# A helical minibinder on an Arm DNA-binding domain

The starting design was an 84-residue minibinder that laid its first two helices against an Arm DNA-binding domain-containing protein from Holdemanella. All structures and binding outcomes described here came from computation, not experiment.

Target sequence: MPVYKDKQRGTWYISTSYTPKKGFYKKKTVRGFKKKSDALNYERVIMIQLKQKAKYNFVLGLKLEDVWKEYSDYMRLTEWKDSTYNANSCIYKKHIKPYFLGRDLLQIQKKEITEWHTALVKKGLSKPSINVIHTAFSGIYTYANDIYDIKNSEYEVK

Starting binder sequence: DKEDIFLELLDEFLEAAAKKFKEKGVSEKEFYKNMDVLARAFQRFFDFLYDNGKGADSLSPETIDALADLFLAAFDDFRRRRRQ

Binder helix 1 ran from the target's C90, K93 and K94 to the loop carrying L125 and S126. Binder helix 2 stretched from the target's K127, P128 and V132 to S83, T84 and A87. A script chose the mutations, and each trial was built on, and compared with, the best design so far.

## The serine loop and its neighbours

Trial 1 made the mutation D11N. Binder D11 had rested against target L125 and S129, hydrogen bonding to S126, including its backbone, and to S129. With this change, predicted affinity fell sharply, and the complex could no longer be modelled reliably. Asparagine is close to aspartate in size but replaces one accepting oxygen with a donor and carries no charge, so the site probably favored a carboxylate.

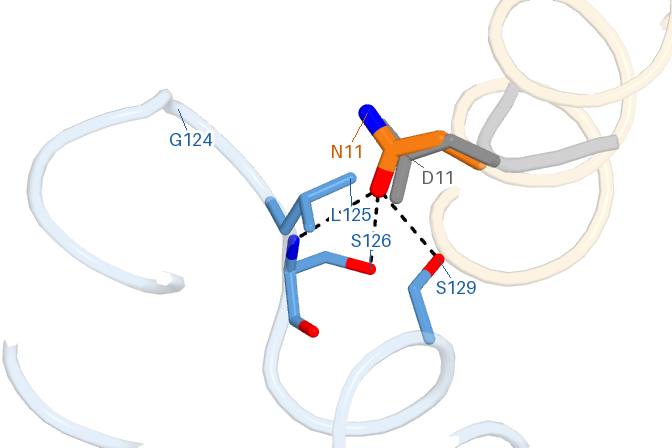
D11N beside target G124, L125, S126 and S129, with the old side chain gray, the new one orange and target residues blue. Each close-up shows one of several predicted models, with close polar atoms joined by dashes; the discussion ignores those that don't recur across predictions.

Trial 2 combined D11L, at the same serine contact, with Y32H, where the tyrosine had touched target P128 and N131. Introduced into the binder, the pair severely compromised predicted affinity and left its placement uncertain. Leucine's side chain cannot hydrogen bond, which fitted trial 1, although the histidine may also have contributed.

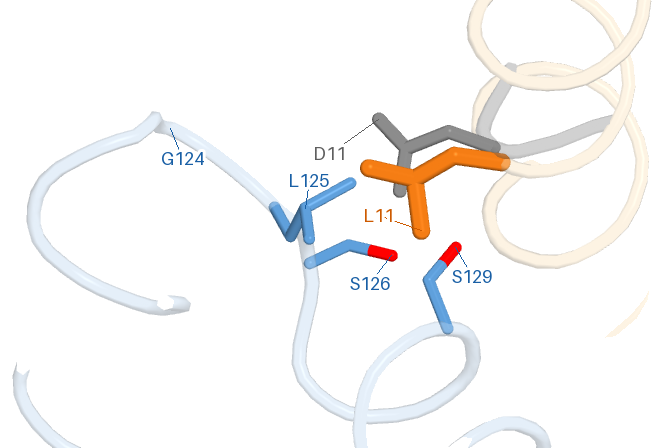
D11L near target G124, L125, S126 and S129, with the variant laid onto the earlier design's pose.

Trial 3 introduced A18F at an alanine that only grazed target P128. Relative to the best design so far, it seemed to leave predicted complex formation essentially unaffected, and it was not kept. The phenylalanine did lie against P128, so the position apparently had room for a ring but gained little from one.

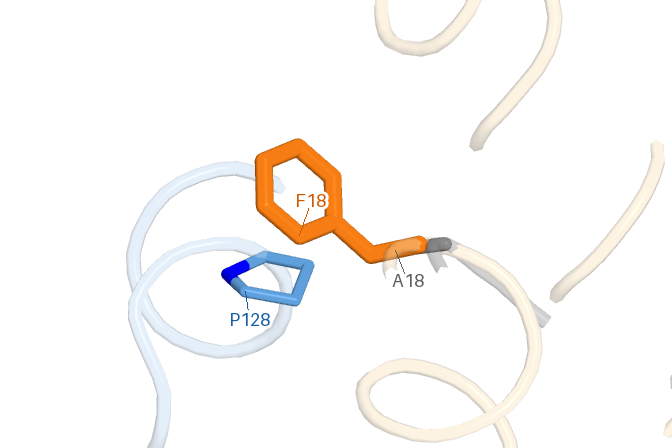
A18F beside target P128.

## The flanks of the binding helices

Trial 4 made two changes: D4F, at an aspartate salt-bridged to target K94, and Y32S, at the tyrosine over P128 and N131. The predicted outcome was a steep decline in binding, with no dependable docking arrangement. Phenylalanine cannot pair with a lysine's charge as aspartate does, and serine offers less surface than tyrosine, but these effects could not be separated.

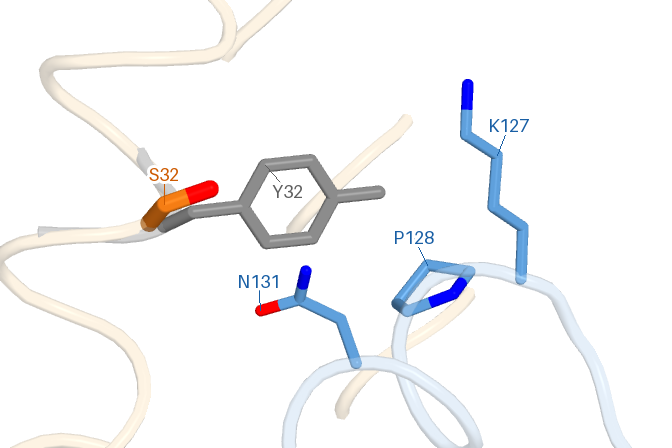
Y32S near target K127, P128 and N131, with the variant laid onto the earlier design's pose.

Trial 5 paired E15T with Q43L. The glutamate had touched target S126, and the glutamine had lain across S83 and A87. Modified in this way, the binder lost much of its predicted affinity and found no convincing position. Threonine may have weakened helix 1, or leucine may have suited the partly polar surface around S83 poorly.

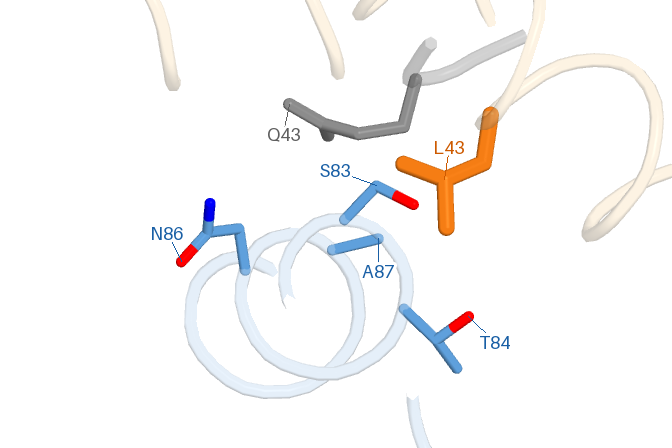
Q43L among target S83, T84, N86 and A87.

Trial 6 revisited D11N at the target's serines, adding A18G at the edge of P128. Together they gave a greatly reduced predicted affinity, again without a trustworthy model of the complex. D11N had done as much alone, so little could be learned about the glycine.

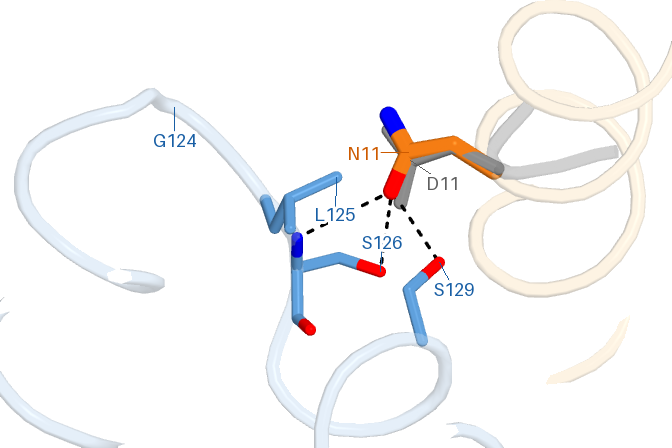
D11N beside target G124, L125, S126 and S129.

Trial 7 introduced L10N at a leucine with no consistent target contact. Compared with the best design so far, it strongly disfavored predicted complex formation, leaving the binder's orientation unresolved. Direct contacts did not explain this. The leucine may have supported the binder's hydrophobic core, where a polar amide would be costly.

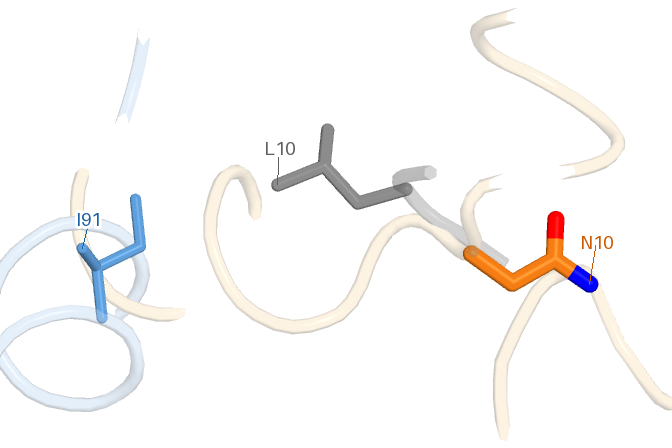
L10N near target I91, with the variant laid onto the earlier design's pose.

## The surface around target P128 and V132

Trial 8 made the mutation M35T, replacing a methionine that lay against target P128 and V132. The predicted result was an improvement in binding, and this became the best design so far. T35 hydrogen bonded to target N131, while binder A39 came into contact with V132. The shorter side chain may have let helix 2 settle closer while supplying a polar partner for the asparagine.

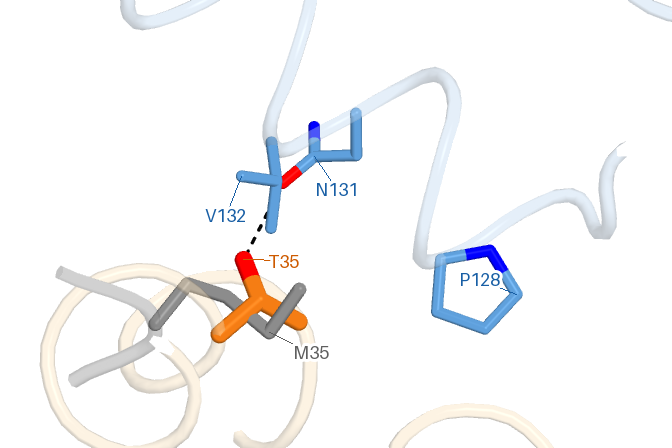
M35T among target P128, N131 and V132.

Trial 9 combined L14A with Y32N. The leucine had covered target P128 and V132, and the tyrosine now touched K127, P128 and N131. With these mutations, predicted affinity dropped steeply. A14 reached only P128, and N32 kept only N131, to which it hydrogen bonded. Binder T35 exchanged its hydrogen bond to N131 for contact with V132, and A39 lost V132. New contacts from binder L10 to I91 and A18 to P128 apparently did not compensate for removing two large side chains from this patch.

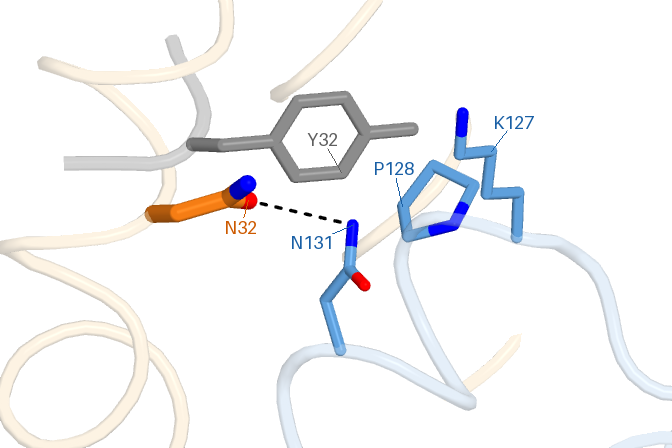
Y32N beside target K127, P128 and N131.

## The ends of the interface

Trial 10 paired E15L, beside target S126, with R44F, at an arginine that merely brushed S83. Introduced together, they badly compromised predicted affinity, and no reliable bound arrangement emerged. Both placed hydrophobic groups by polar target residues, a plausible mismatch, though neither was tested alone.

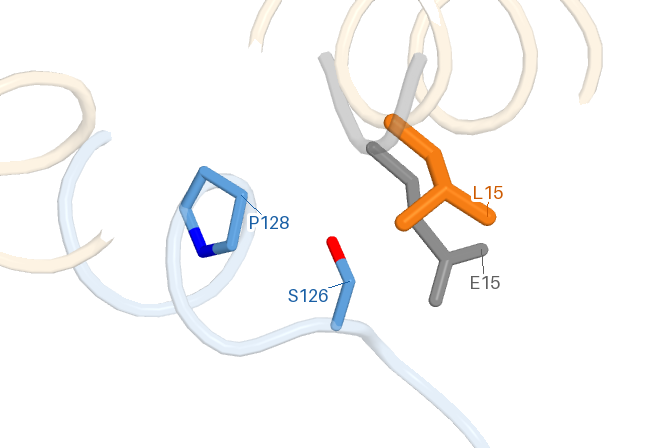
E15L near target S126 and P128, with the variant laid onto the earlier design's pose.

Trial 11 introduced E3D and A39V. The glutamate had touched target C90 and formed a salt bridge with K93, while the alanine met V132. Against the best design so far, the pair seemed to favor complex formation in the prediction, and both were carried forward. D3 retained those contacts and added K94, which also gained a salt bridge from binder D1. V39 only skimmed A87 and V132. Binder A18 gained P128 and T35 gained V132, while L14 and F31 lost P128 and Y32 lost K127. Closer pairing with the lysines may have helped, but the credit could not be divided.

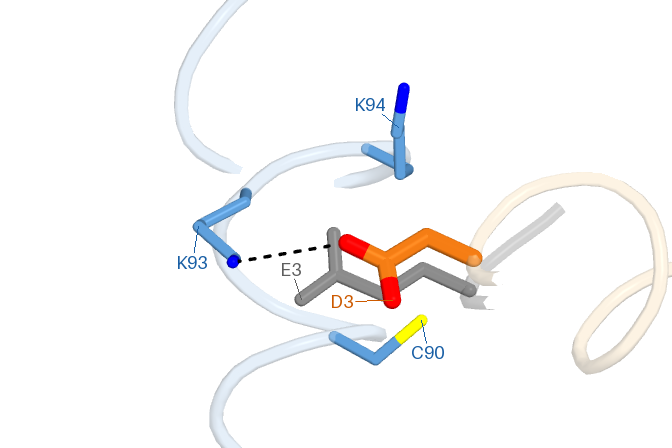
E3D beside target C90, K93 and K94.

Trial 12 made the changes Y32N, at the tyrosine touching target P128 and N131, and P61D, in binder helix 3 without any regular target contact. The predicted outcome for binding was no appreciable change, and neither was kept. N32 made only faint contact with N131, and D61 stayed clear of the target. The ring thus appeared dispensable in this background, casting suspicion on L14A in trial 9.

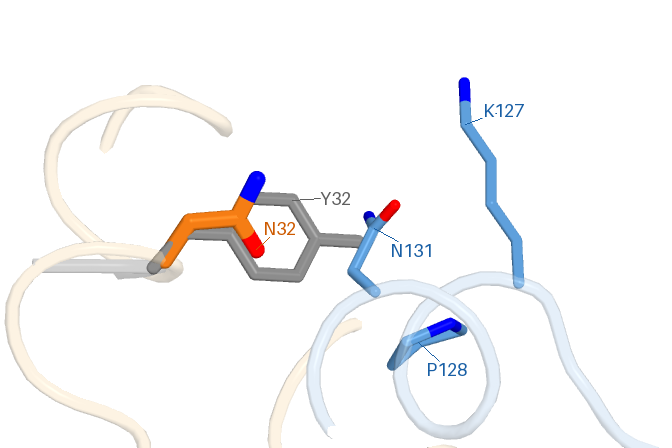
Y32N near target K127, P128 and N131.

Trial 13 combined E15N, next to target S126, with R40S, where the arginine rested on T84. Through these mutations predicted affinity rose, and the variant became the best design so far. N15 remained against S126, while S40 kept contact with T84 and hydrogen bonded to both S83 and T84. A small hydroxyl probably suited these polar neighbours, and it removed a positive charge from the vicinity of target K81, but E15N may have shared in the gain.

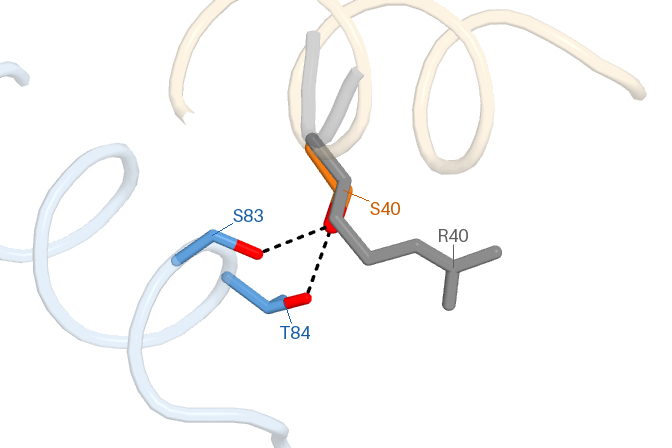
R40S beside target S83 and T84.

## Side chains within and behind the contact surface

Trial 14 paired L14A, at the leucine touching target V132, with A41G, at a position lacking sustained target contact. The two gave a reduced predicted affinity. A14 met P128 instead of V132, G41 remained out of contact, and binder S40 lost its hydrogen bond to S83. Binder L10, Y32 and T35 gained interactions with I91, N131 and T135, respectively. Alongside trial 9, this suggested that position 14 needed hydrophobic bulk, although glycine could also have loosened helix 2.

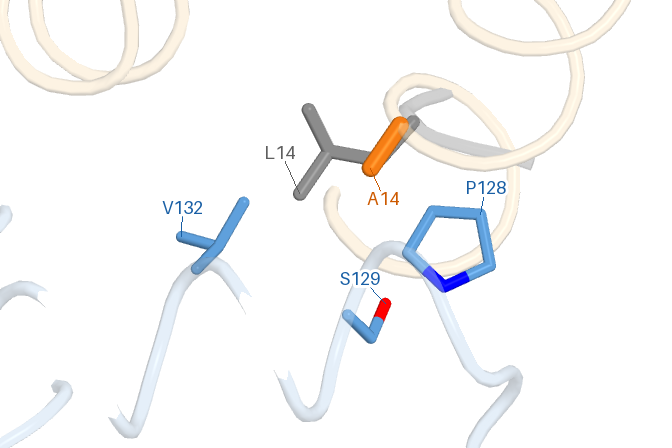
L14A among target P128, S129 and V132.

Trial 15 introduced F42K at a phenylalanine that did not regularly touch the target. Relative to the best design so far, it heavily disfavored predicted complex formation. K42 made no lasting contact either, yet binder S40 lost its hydrogen bond to S83, Q43 lost N86, and R44 lost S83. The phenylalanine probably braced this part of helix 2 through nonpolar packing that lysine could not reproduce.

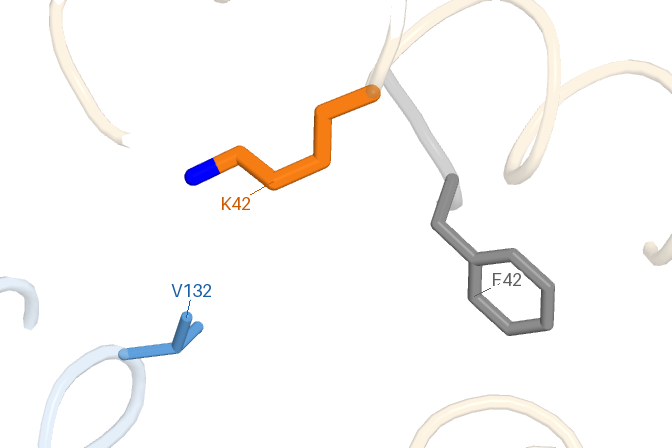
F42K near target V132, with the old binder laid onto the new pose.

Trial 16 made A41G and F42K together, both at positions without persistent target contacts. The predicted result was a large decline in binding. The new residues stayed off the target, but the binder shifted: D11 lost its packing against S129, A18 lost P128 and T35 lost V132, while L14 reached P128, Y32 reached K127 and F46 reached A87. F42K had already caused a large loss alone, leaving the glycine's share unclear.

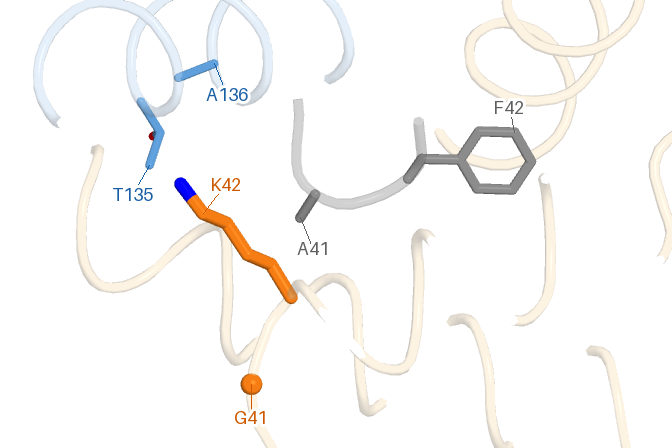
F42K and A41G near target T135 and A136, with the old binder laid onto the new pose.

Trial 17 combined L7A with S40K. The leucine had nestled among target C90, I91, K94 and H95, and the serine had hydrogen bonded to S83 and T84. So modified, the binder fell far in predicted affinity. A7 touched only K94, and K40 lay on T84 without those hydrogen bonds. Binder D1 lost its salt bridge, D3 lost C90 and R44 lost S83, while L10 met I91, L14 met S129 and Q43 bonded to the A87 backbone. Both an underfilled pocket and the return of a long cation at position 40 were plausible causes.

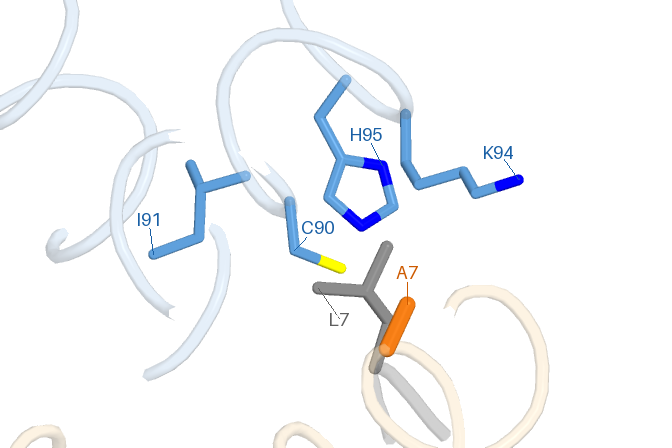
L7A among target C90, I91, K94 and H95.

## What the target wants from a binder

The best design overall came from trial 13 and carried E3D, E15N, M35T, A39V and R40S. It was predicted to bind far better than the start, with a confidently modelled interface.

Final binder sequence: DKDDIFLELLDEFLNAAAKKFKEKGVSEKEFYKNTDVLVSAFQRFFDFLYDNGKGADSLSPETIDALADLFLAAFDDFRRRRRQ

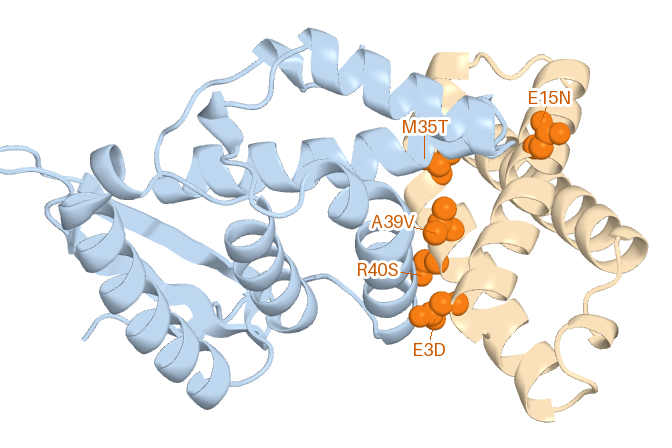
The final complex, with the target pale blue, the binder pale orange and side chains that differ from the start as orange spheres.

On binder helix 1, the predictions favored aspartate at position 11 to accept hydrogen bonds from target S126 and S129; even asparagine was a poor substitute. They also favored keeping L7 in the pocket by C90 and I91, L14 against V132, and acids at positions 1, 3 and 4 facing K93 and K94, although these preferences rested on contacts and paired mutations.

On helix 2, they favored threonine over methionine at position 35. In the final model T35 lay against target V132 beside V39, without its earlier hydrogen bond to N131. The best combination also had serine at position 40, bonding to target S83 and T84. Binder positions 18 and 32 tolerated some variation.

The predictions argued against polar replacements for binder L10 and F42, which appeared to support the interface indirectly. More tentatively, they disfavored shrinking L7 or L14, placing a long cation at position 40, and substituting hydrophobic residues for polar ones along the rim.